# Shaping a minibinder against a Selenomonas head-tail connector protein

The target was a head-tail connector protein from Selenomonas, possibly just one domain of it: MAVTLAQVKDYLRIDADHENALLGTFMAAADSYLVAAVDGFTDKLSDTDFASKADMVKLALVSEMYRNRDPSNDQRTSFPYYIQSMIAQLQYWGDVVTEENSS

The starting design was a 75-residue minibinder: DDDDLDDAELRAQENRIDHALRHGGDPPEILPEGARFLRALARRPTLTRRQRRLARPVRRLARAWAIFQAAVSGR

Modelled complex:
């Protein structure tokens, strides 16, 4: 279903409340990212395994947005492979990768 | 147009794009070749089914990446 602000704050080890609005903005942007990147994202959420992986990806996206929230930081030179790899798994969810069947 | 990829070169580009989308990778590394791919397709009078199927996720990745960039820069 949904990643909560409390879960995001636990994941990032944030105790203070003064960034709650910013984190909410990143959570919304992460949702928009997944809707944009994955065909039929919302429809696929009825599959609980898909939804569980989508939640993990959302947490990772919020973490990256938070880590890169200051443009003067040089930490934005690359996007972690594991995030895009997990997004690709959501995009091709249920597809059969069978190029190796014909040996 | 006279710089367009021939069919074999375009098929190789399709394979690279397909692999990158399925494997995952850094959007700023994928999207420059993705943009070249979309431009090459725009110059052709007809597209194969595979070309159409690859173009859609490239556009989706570009939109998604713009959302990420806007979030971290514009708040």
């Amino acid at each position: 279903m949904a990643v909560t602000l409390a879960q995001v704050k636990d994941y990032l080890r944030i105790d203070a409340d003064h960034e709650n609005a910013l984190l909410g903005t990143f959570m919304a942007a992460a949702d928009s990212y997944l809707v944009a990147a994955v065909d039929g994202f919302t429809d696929k959420l009825s599959d609980t395994d898909f939804a569980s992986k989508a939640d993990m990806v959302k947490l990772a996206l919020v973490s990256e947005m938070y880590r890169n929230r200051d443009p003067s930081n040089d930490q934005r030179t690359s996007f972690p492979y594991y995030i895009q790899s997990m997004i690709a798994q959501l995009q091709y969810w249920g597809d059969v990768v069978t190029e190796e069947n014909s040996s | 147009d006279d710089d367009d990829l021939d069919d074999a070169e375009l098929r190789a580009q399709e394979n690279r794009i397909d692999h990158a989308l399925r494997h995952g990778g850094d959007p700023p590394e994928i999207l420059p070749e993705g943009a070249r791919f979309l431009r090459a397709l725009a110059r052709r009078p007809t597209l194969t089914r595979r070309q159409r199927r690859l173009a859609r996720p490239v556009r989706r990745l570009a939109r998604a990446w713009a959302i990420f960039q806007a979030a971290v820069s514009g708040r």

The site was mostly helical. The binder's third helix ran from the target's acidic D39, past A36 and A37, to a largely hydrophobic patch around Y33, M65 and F79. Its first helix approached the target's Y92.

Structures and outcomes alike were computed, not measured, with each effect drawn from comparing how a model rated the predicted interfaces. Every mutant was built from, and compared with, the best design so far, called the working design.

## Helix 3 and the hydrophobic patch

The first mutant, F68P, replaced a binder phenylalanine that lay against the target's Y33, E64, M65 and F79. Our model estimated that it greatly diminished binding, and it was dropped. No reliable complex emerged. Proline probably both distorted the helix and left the ring's space unfilled.

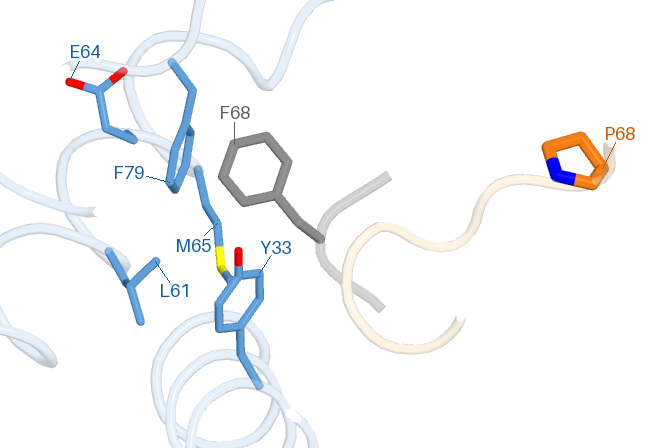
F68P overlaid on the starting pose near target Y33, M65 and F79, with the old side chain gray, the new one orange and target residues blue. Only one of the repeated predictions is pictured each time, with dashes for its possible hydrogen bonds; only those that persist from model to model count as bonds in the text.

Next door, I67M changed an isoleucine resting on the target's A29, S32 and Y33. What it did, in the prediction, was sharply reduce binding, so isoleucine stayed. The model could not place this mutant with confidence. A compact, branched side chain may have suited that surface better than a long, flexible one.

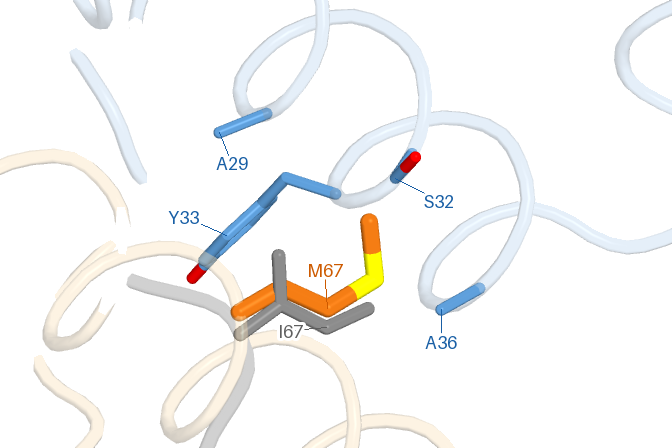
I67M overlaid on the starting pose near target A29, S32 and Y33.

D26L, F68W and V72L came together. Besides F68's contacts, they involved loop residue D26, which touched the target's S78 and hydrogen-bonded to its F79 backbone, and V72, which met the target's M65 and N68. With all three, the modelled interaction was badly undermined, and none was kept. Crowding was a plausible cause, but without a dependable structure no single substitution could be blamed.

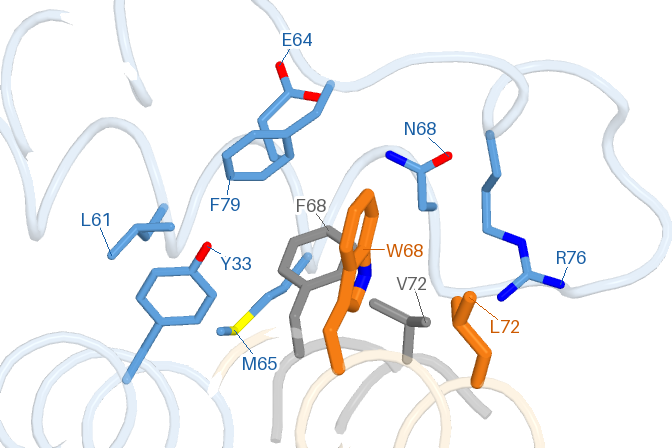
F68W and V72L overlaid on the starting pose near target Y33, M65, N68 and F79.

## Around the target's Y92

R22H shortened a helix 1 arginine that leaned on the target's Y92. With it included, the binder was expected to track the working design closely, and arginine was retained. Histidine only grazed the target's A88 and Y92, while binder D26 gained a backbone hydrogen bond to target Q84. Either the arginine's contact mattered little or the new bond offset its loss.

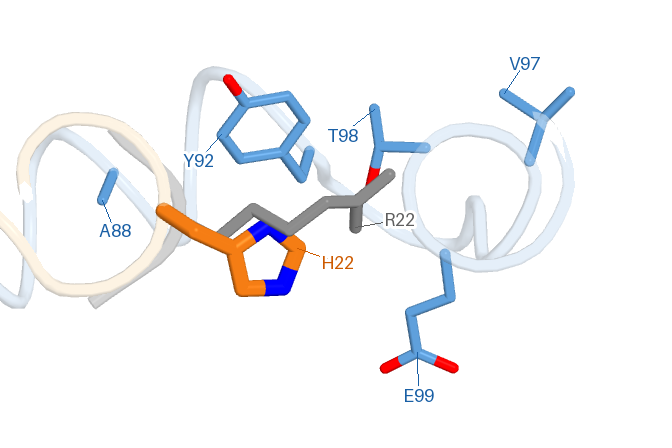
R22H near target A88, Y92 and V97.

P57H replaced a helix 3 proline that just brushed the target's Y92. Versus the working design, this mutant was predicted to bind better, and it took over. Histidine hydrogen-bonded to the target's D39, Q91 and Y92 and nestled against the last two, while binder R60 picked up target V38. A ring able to donate and accept hydrogen bonds probably suited this polar cluster, and removing proline may also have steadied the helix.

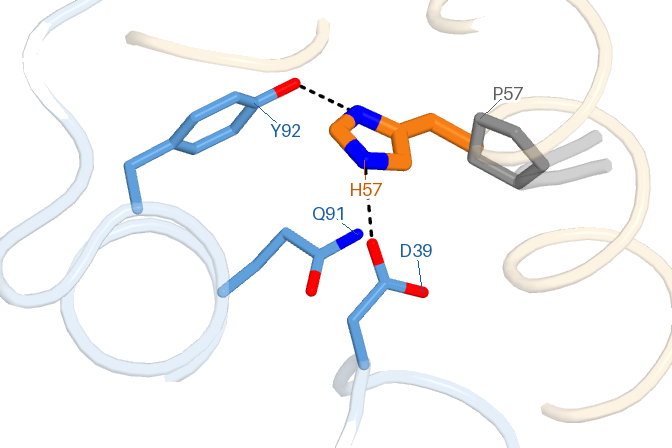
P57H near target D39, Q91 and Y92.

The next mutant paired L21F, at a leucine skimming the target's A88 and Y92, with A64G, at an alanine tucked against its Y33 and A37. Our model estimated that the pair severely weakened binding, and both were discarded. Phenylalanine did reach Y92, but glycine made only faint contact, and binder H57 lost its bond to target D39. This mutant could not separate the two effects.

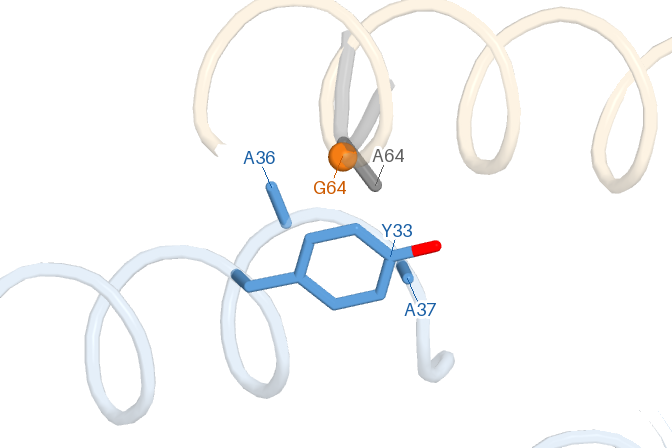
A64G near target Y33, A36 and A37.

N15H, L21W and F68M combined a binder position with no steady contact, the leucine near target Y92 and the phenylalanine in the hydrophobic patch. Their computed effect was a steep fall in binding, so the working design stood. No trustworthy pose was found. Losing the ring at 68 was one suspect, and tryptophan's bulk another.

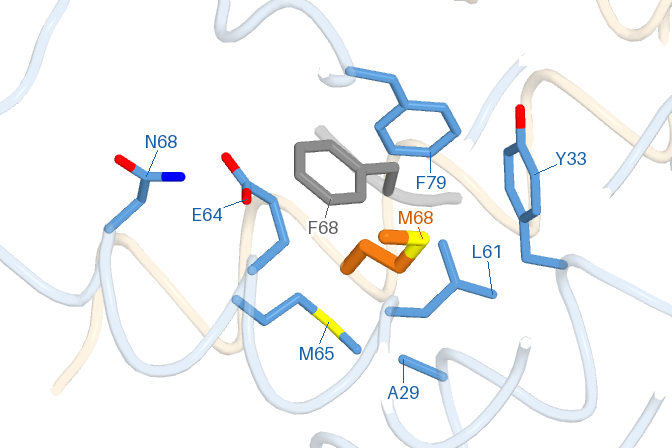
F68M near target Y33, E64, M65 and F79.

L21M revisited that lightly engaged leucine, alongside G25S at a loop glycine that grazed the target's Q84. Thanks to the pair, the predicted interaction was reinforced, and both were carried forward. Methionine settled against target Y92, serine still only brushed Q84, and binder A71 packed against target F26. A flexible, nonpolar chain may have fitted the tyrosine well, though serine could also have helped by restraining the loop.

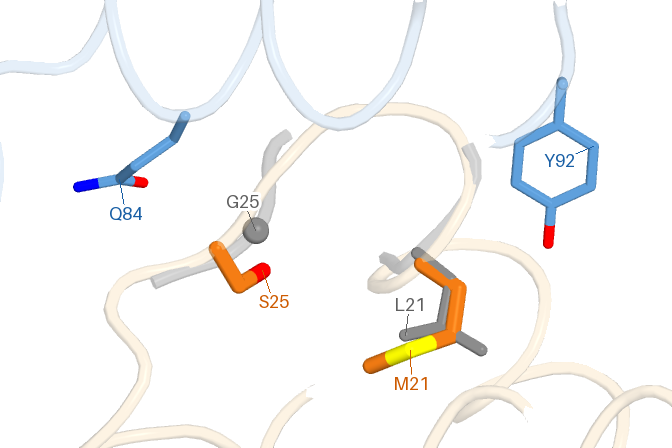
L21M and G25S near target Q84 and Y92.

M21Q then exchanged the methionine lying on target Y92 for a polar side chain of similar length. As long as it was included, the binder was expected to fall far short of the working design, so methionine remained. Glutamine still met Y92, but binder H57 lost its hydrogen bonds to target D39 and Y92, and binder R56 its salt bridge to D39. Reach alone apparently wasn't enough: an amide here may have unsettled the neighbouring polar network.

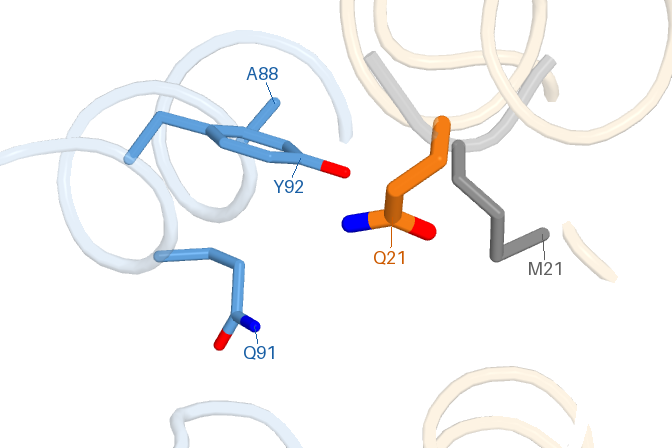
M21Q near target A88, Q91 and Y92.

## The target's loops at D39 and F79

R56K altered an arginine salt-bridged to the target's D39, while W65E replaced a tryptophan covering its T77 and F79. Versus the working design, the mutant bound worse in the model and was set aside. Lysine kept the salt bridge, and both E65 and binder D26 formed new ones with target R76. However, the tryptophan's packing disappeared, as did binder H57's bond to D39 and its packing against target Q91. Exposed charge pairs probably couldn't repay those losses, though neither substitution was tested alone.

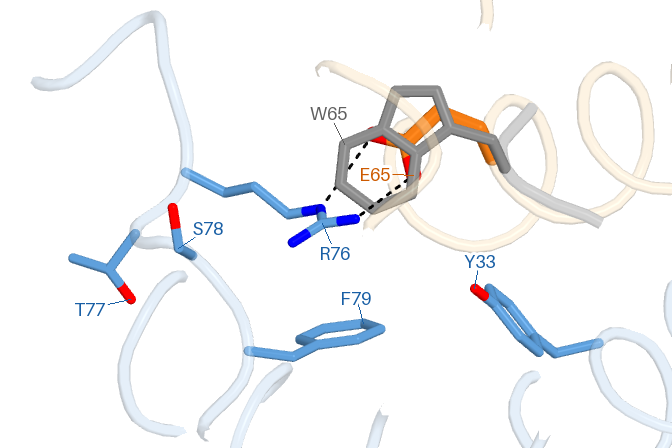
W65E near target R76, T77 and F79.

D26T and R63I changed the loop aspartate, now touching the target's S78 and making a backbone hydrogen bond with its Q84, and an arginine that skimmed its A36. Our model estimated that they left binding essentially unchanged, and they were not adopted. Threonine lay against target F79 and Y81 and isoleucine against A36, but binder I67 slipped off target Y33. The gains and losses may simply have cancelled.

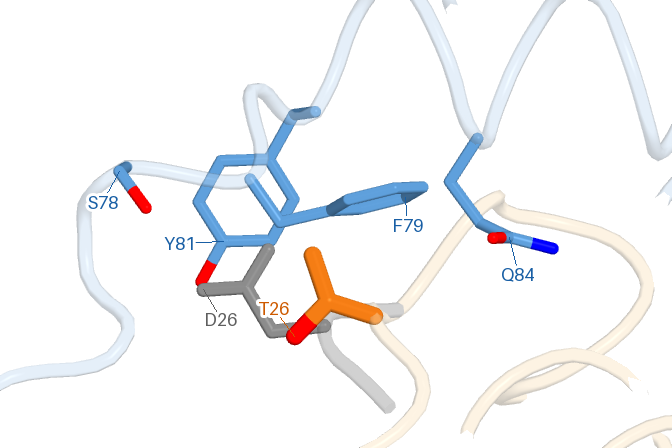
D26T near target S78, F79, Y81 and Q84.

H57R swapped the histidine that hydrogen-bonded to the target's D39 and Y92 and pressed against Q91 and Y92. What it did, basically, was reduce predicted binding, so histidine stayed. Arginine formed salt bridges with target D39 and D95 and still touched Q91, but gave up Y92. Binder D26 also lost its bond to target Q84, and R60 its packing against target A37. The compact ring's fit seemed to matter more than added charge.

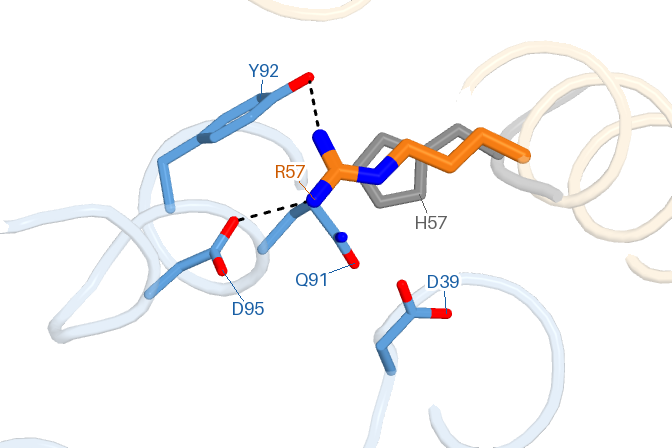
H57R near target D39, Q91, Y92 and D95.

## Along helix 3 and its neighbours

A64G returned, this time alone, removing the methyl group that sat against the target's Y33 and A37. Due to this substitution, the modelled interaction was deeply undermined, and alanine was kept. Glycine barely reached target Y33 and A36, probably leaving a gap and loosening the helix. That could also have accounted for the earlier loss with L21F, whose own effect remained unknown.

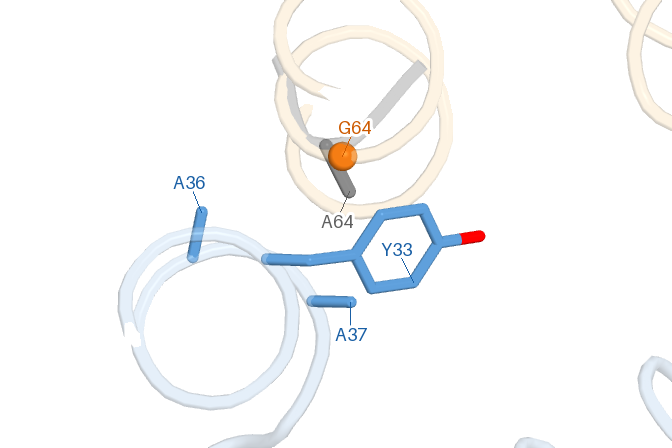
A64G near target Y33, A36 and A37.

M21L and S25G restored the starting residues beside the target's Y92 and Q84, while H57R again replaced the histidine linking target D39 and Y92. With all three included, the binder was predicted to underperform the working design by a wide margin, and they were dropped. Leucine merely grazed Y92, glycine brushed Q84, and arginine held only a salt bridge to D39. The fall exceeded that for H57R alone, again suggesting value in the M21 and S25 pair.

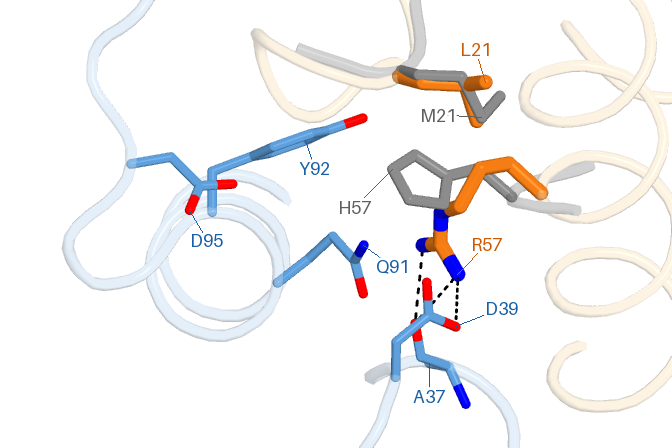
H57R and M21L near target D39, Q91 and Y92.

D1S, Q13L and Q69E changed three binder residues with no steady hold on the target. Versus the working design, the mutant was computed to bind better, and all three were carried forward. None of the new side chains made a lasting contact either, and binder W65 lost touch with target T77. The contacts did not explain the gain, which may have come from within the binder's own fold.

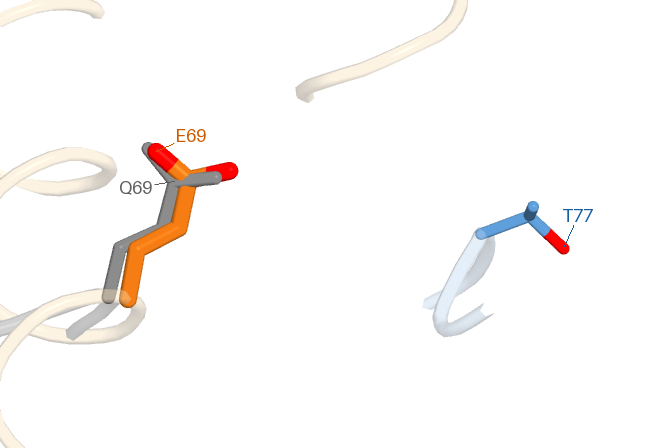
Q69E near target T77.

R22V, P28S and V72G replaced an arginine lying on the target's Y92 and V97, a proline without steady contacts, and the valine against its M65 and N68. Our model estimated that they drastically diminished binding, and none was kept. No convincing pose remained. Glycine at 72 might have cost both packing and helix stability, but the other two could have contributed.

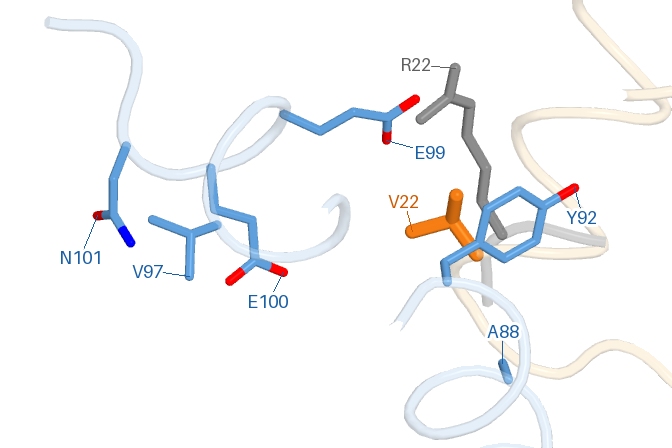
R22V near target A88, Y92 and V97.

## Back to the hydrophobic patch and D39

R52E reversed a binder charge that had no steady partner, and F68Y added a hydroxyl to the ring against the target's Y33, E64, M65 and F79. What the pair did was leave predicted binding about as it was, so the working design stood. Glutamate found no partner, while tyrosine preserved the ring's contacts and hydrogen-bonded to target N68.

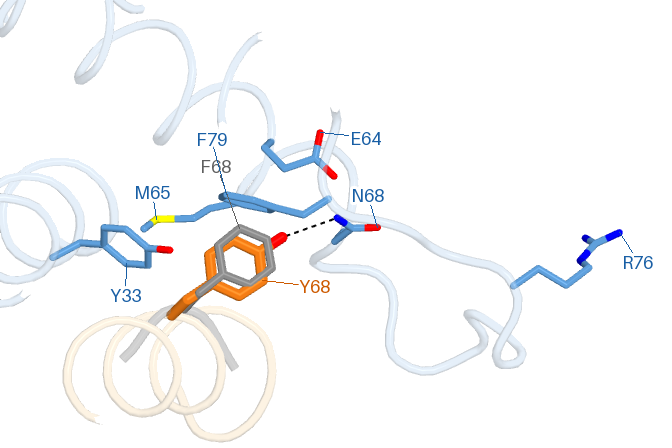
F68Y near target Y33, M65, N68 and F79.

R60K changed an arginine that hydrogen-bonded to the target's V35 and A36 backbone, lay along A36 through D39, and salt-bridged to D39. Due to it, the computed interaction was weakened, and arginine stayed. Lysine kept the packing, the salt bridge and the A36 bond but lost V35, and binder R56 stopped packing against D39. Arginine's broad guanidinium group could probably span partners that a single amine could not.

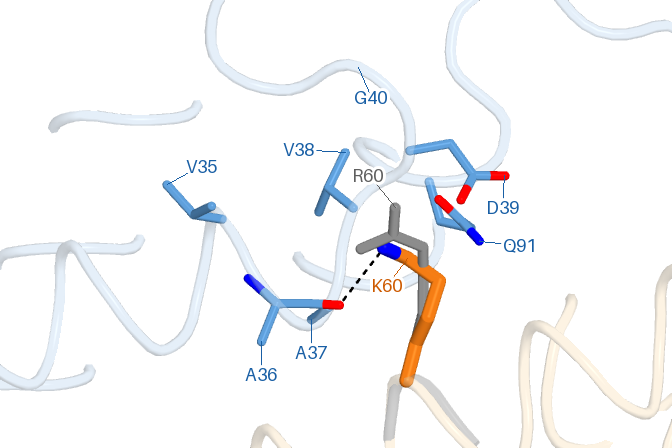
R60K near target V35, A36, A37, V38 and D39.

F68Y was also tried by itself, at the same ring among the target's Y33, E64, M65 and F79. With tyrosine included, the binder was expected to track the working design closely, and phenylalanine was retained. The packing survived and the bond to target N68 reappeared, perhaps only repaying the cost of drawing a hydroxyl out of water.

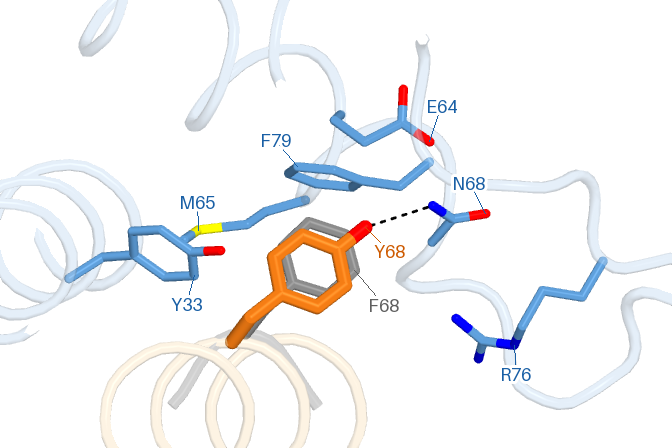
F68Y alone near target Y33, E64, M65, N68 and F79.

## What the target wants

The best design overall carried D1S, Q13L, L21M, G25S, P57H and Q69E. It had a confidently modelled interface and was predicted to bind far better than the start.

Its sequence was: SDDDLDDAELRALENRIDHAMRHGSDPPEILPEGARFLRALARRPTLTRRQRRLARHVRRLARAWAIFEAAVSGR

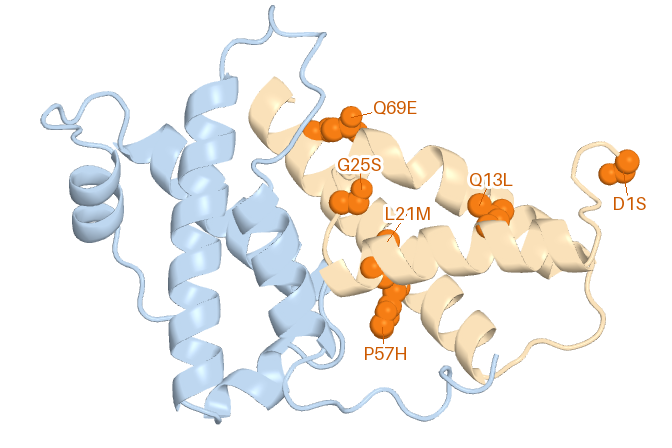
The final complex, with the target pale blue, the binder pale orange and side chains that differ from the start as orange spheres.

Against the target's hydrophobic patch, the predictions favored alanine at binder position 64, branched isoleucine at 67, and phenylalanine or tyrosine at 68. W65 and V72 also looked worth keeping, although they were only changed alongside other residues.

Around the target's D39, Q91 and Y92, the predictions favored histidine at binder position 57, arginine at 60 for its backbone hydrogen bonds, and nonpolar methionine at 21, which arrived with serine at 25. S1, L13 and E69 were favored as a group, for no reason visible at the interface.

The predictions argued against proline or glycine on the contact face of helix 3, methionine at 67, glutamine at 21, and trading well-fitted rings for salt bridges. In these models, a new contact was no guarantee of better binding, especially when it came at the expense of existing ones.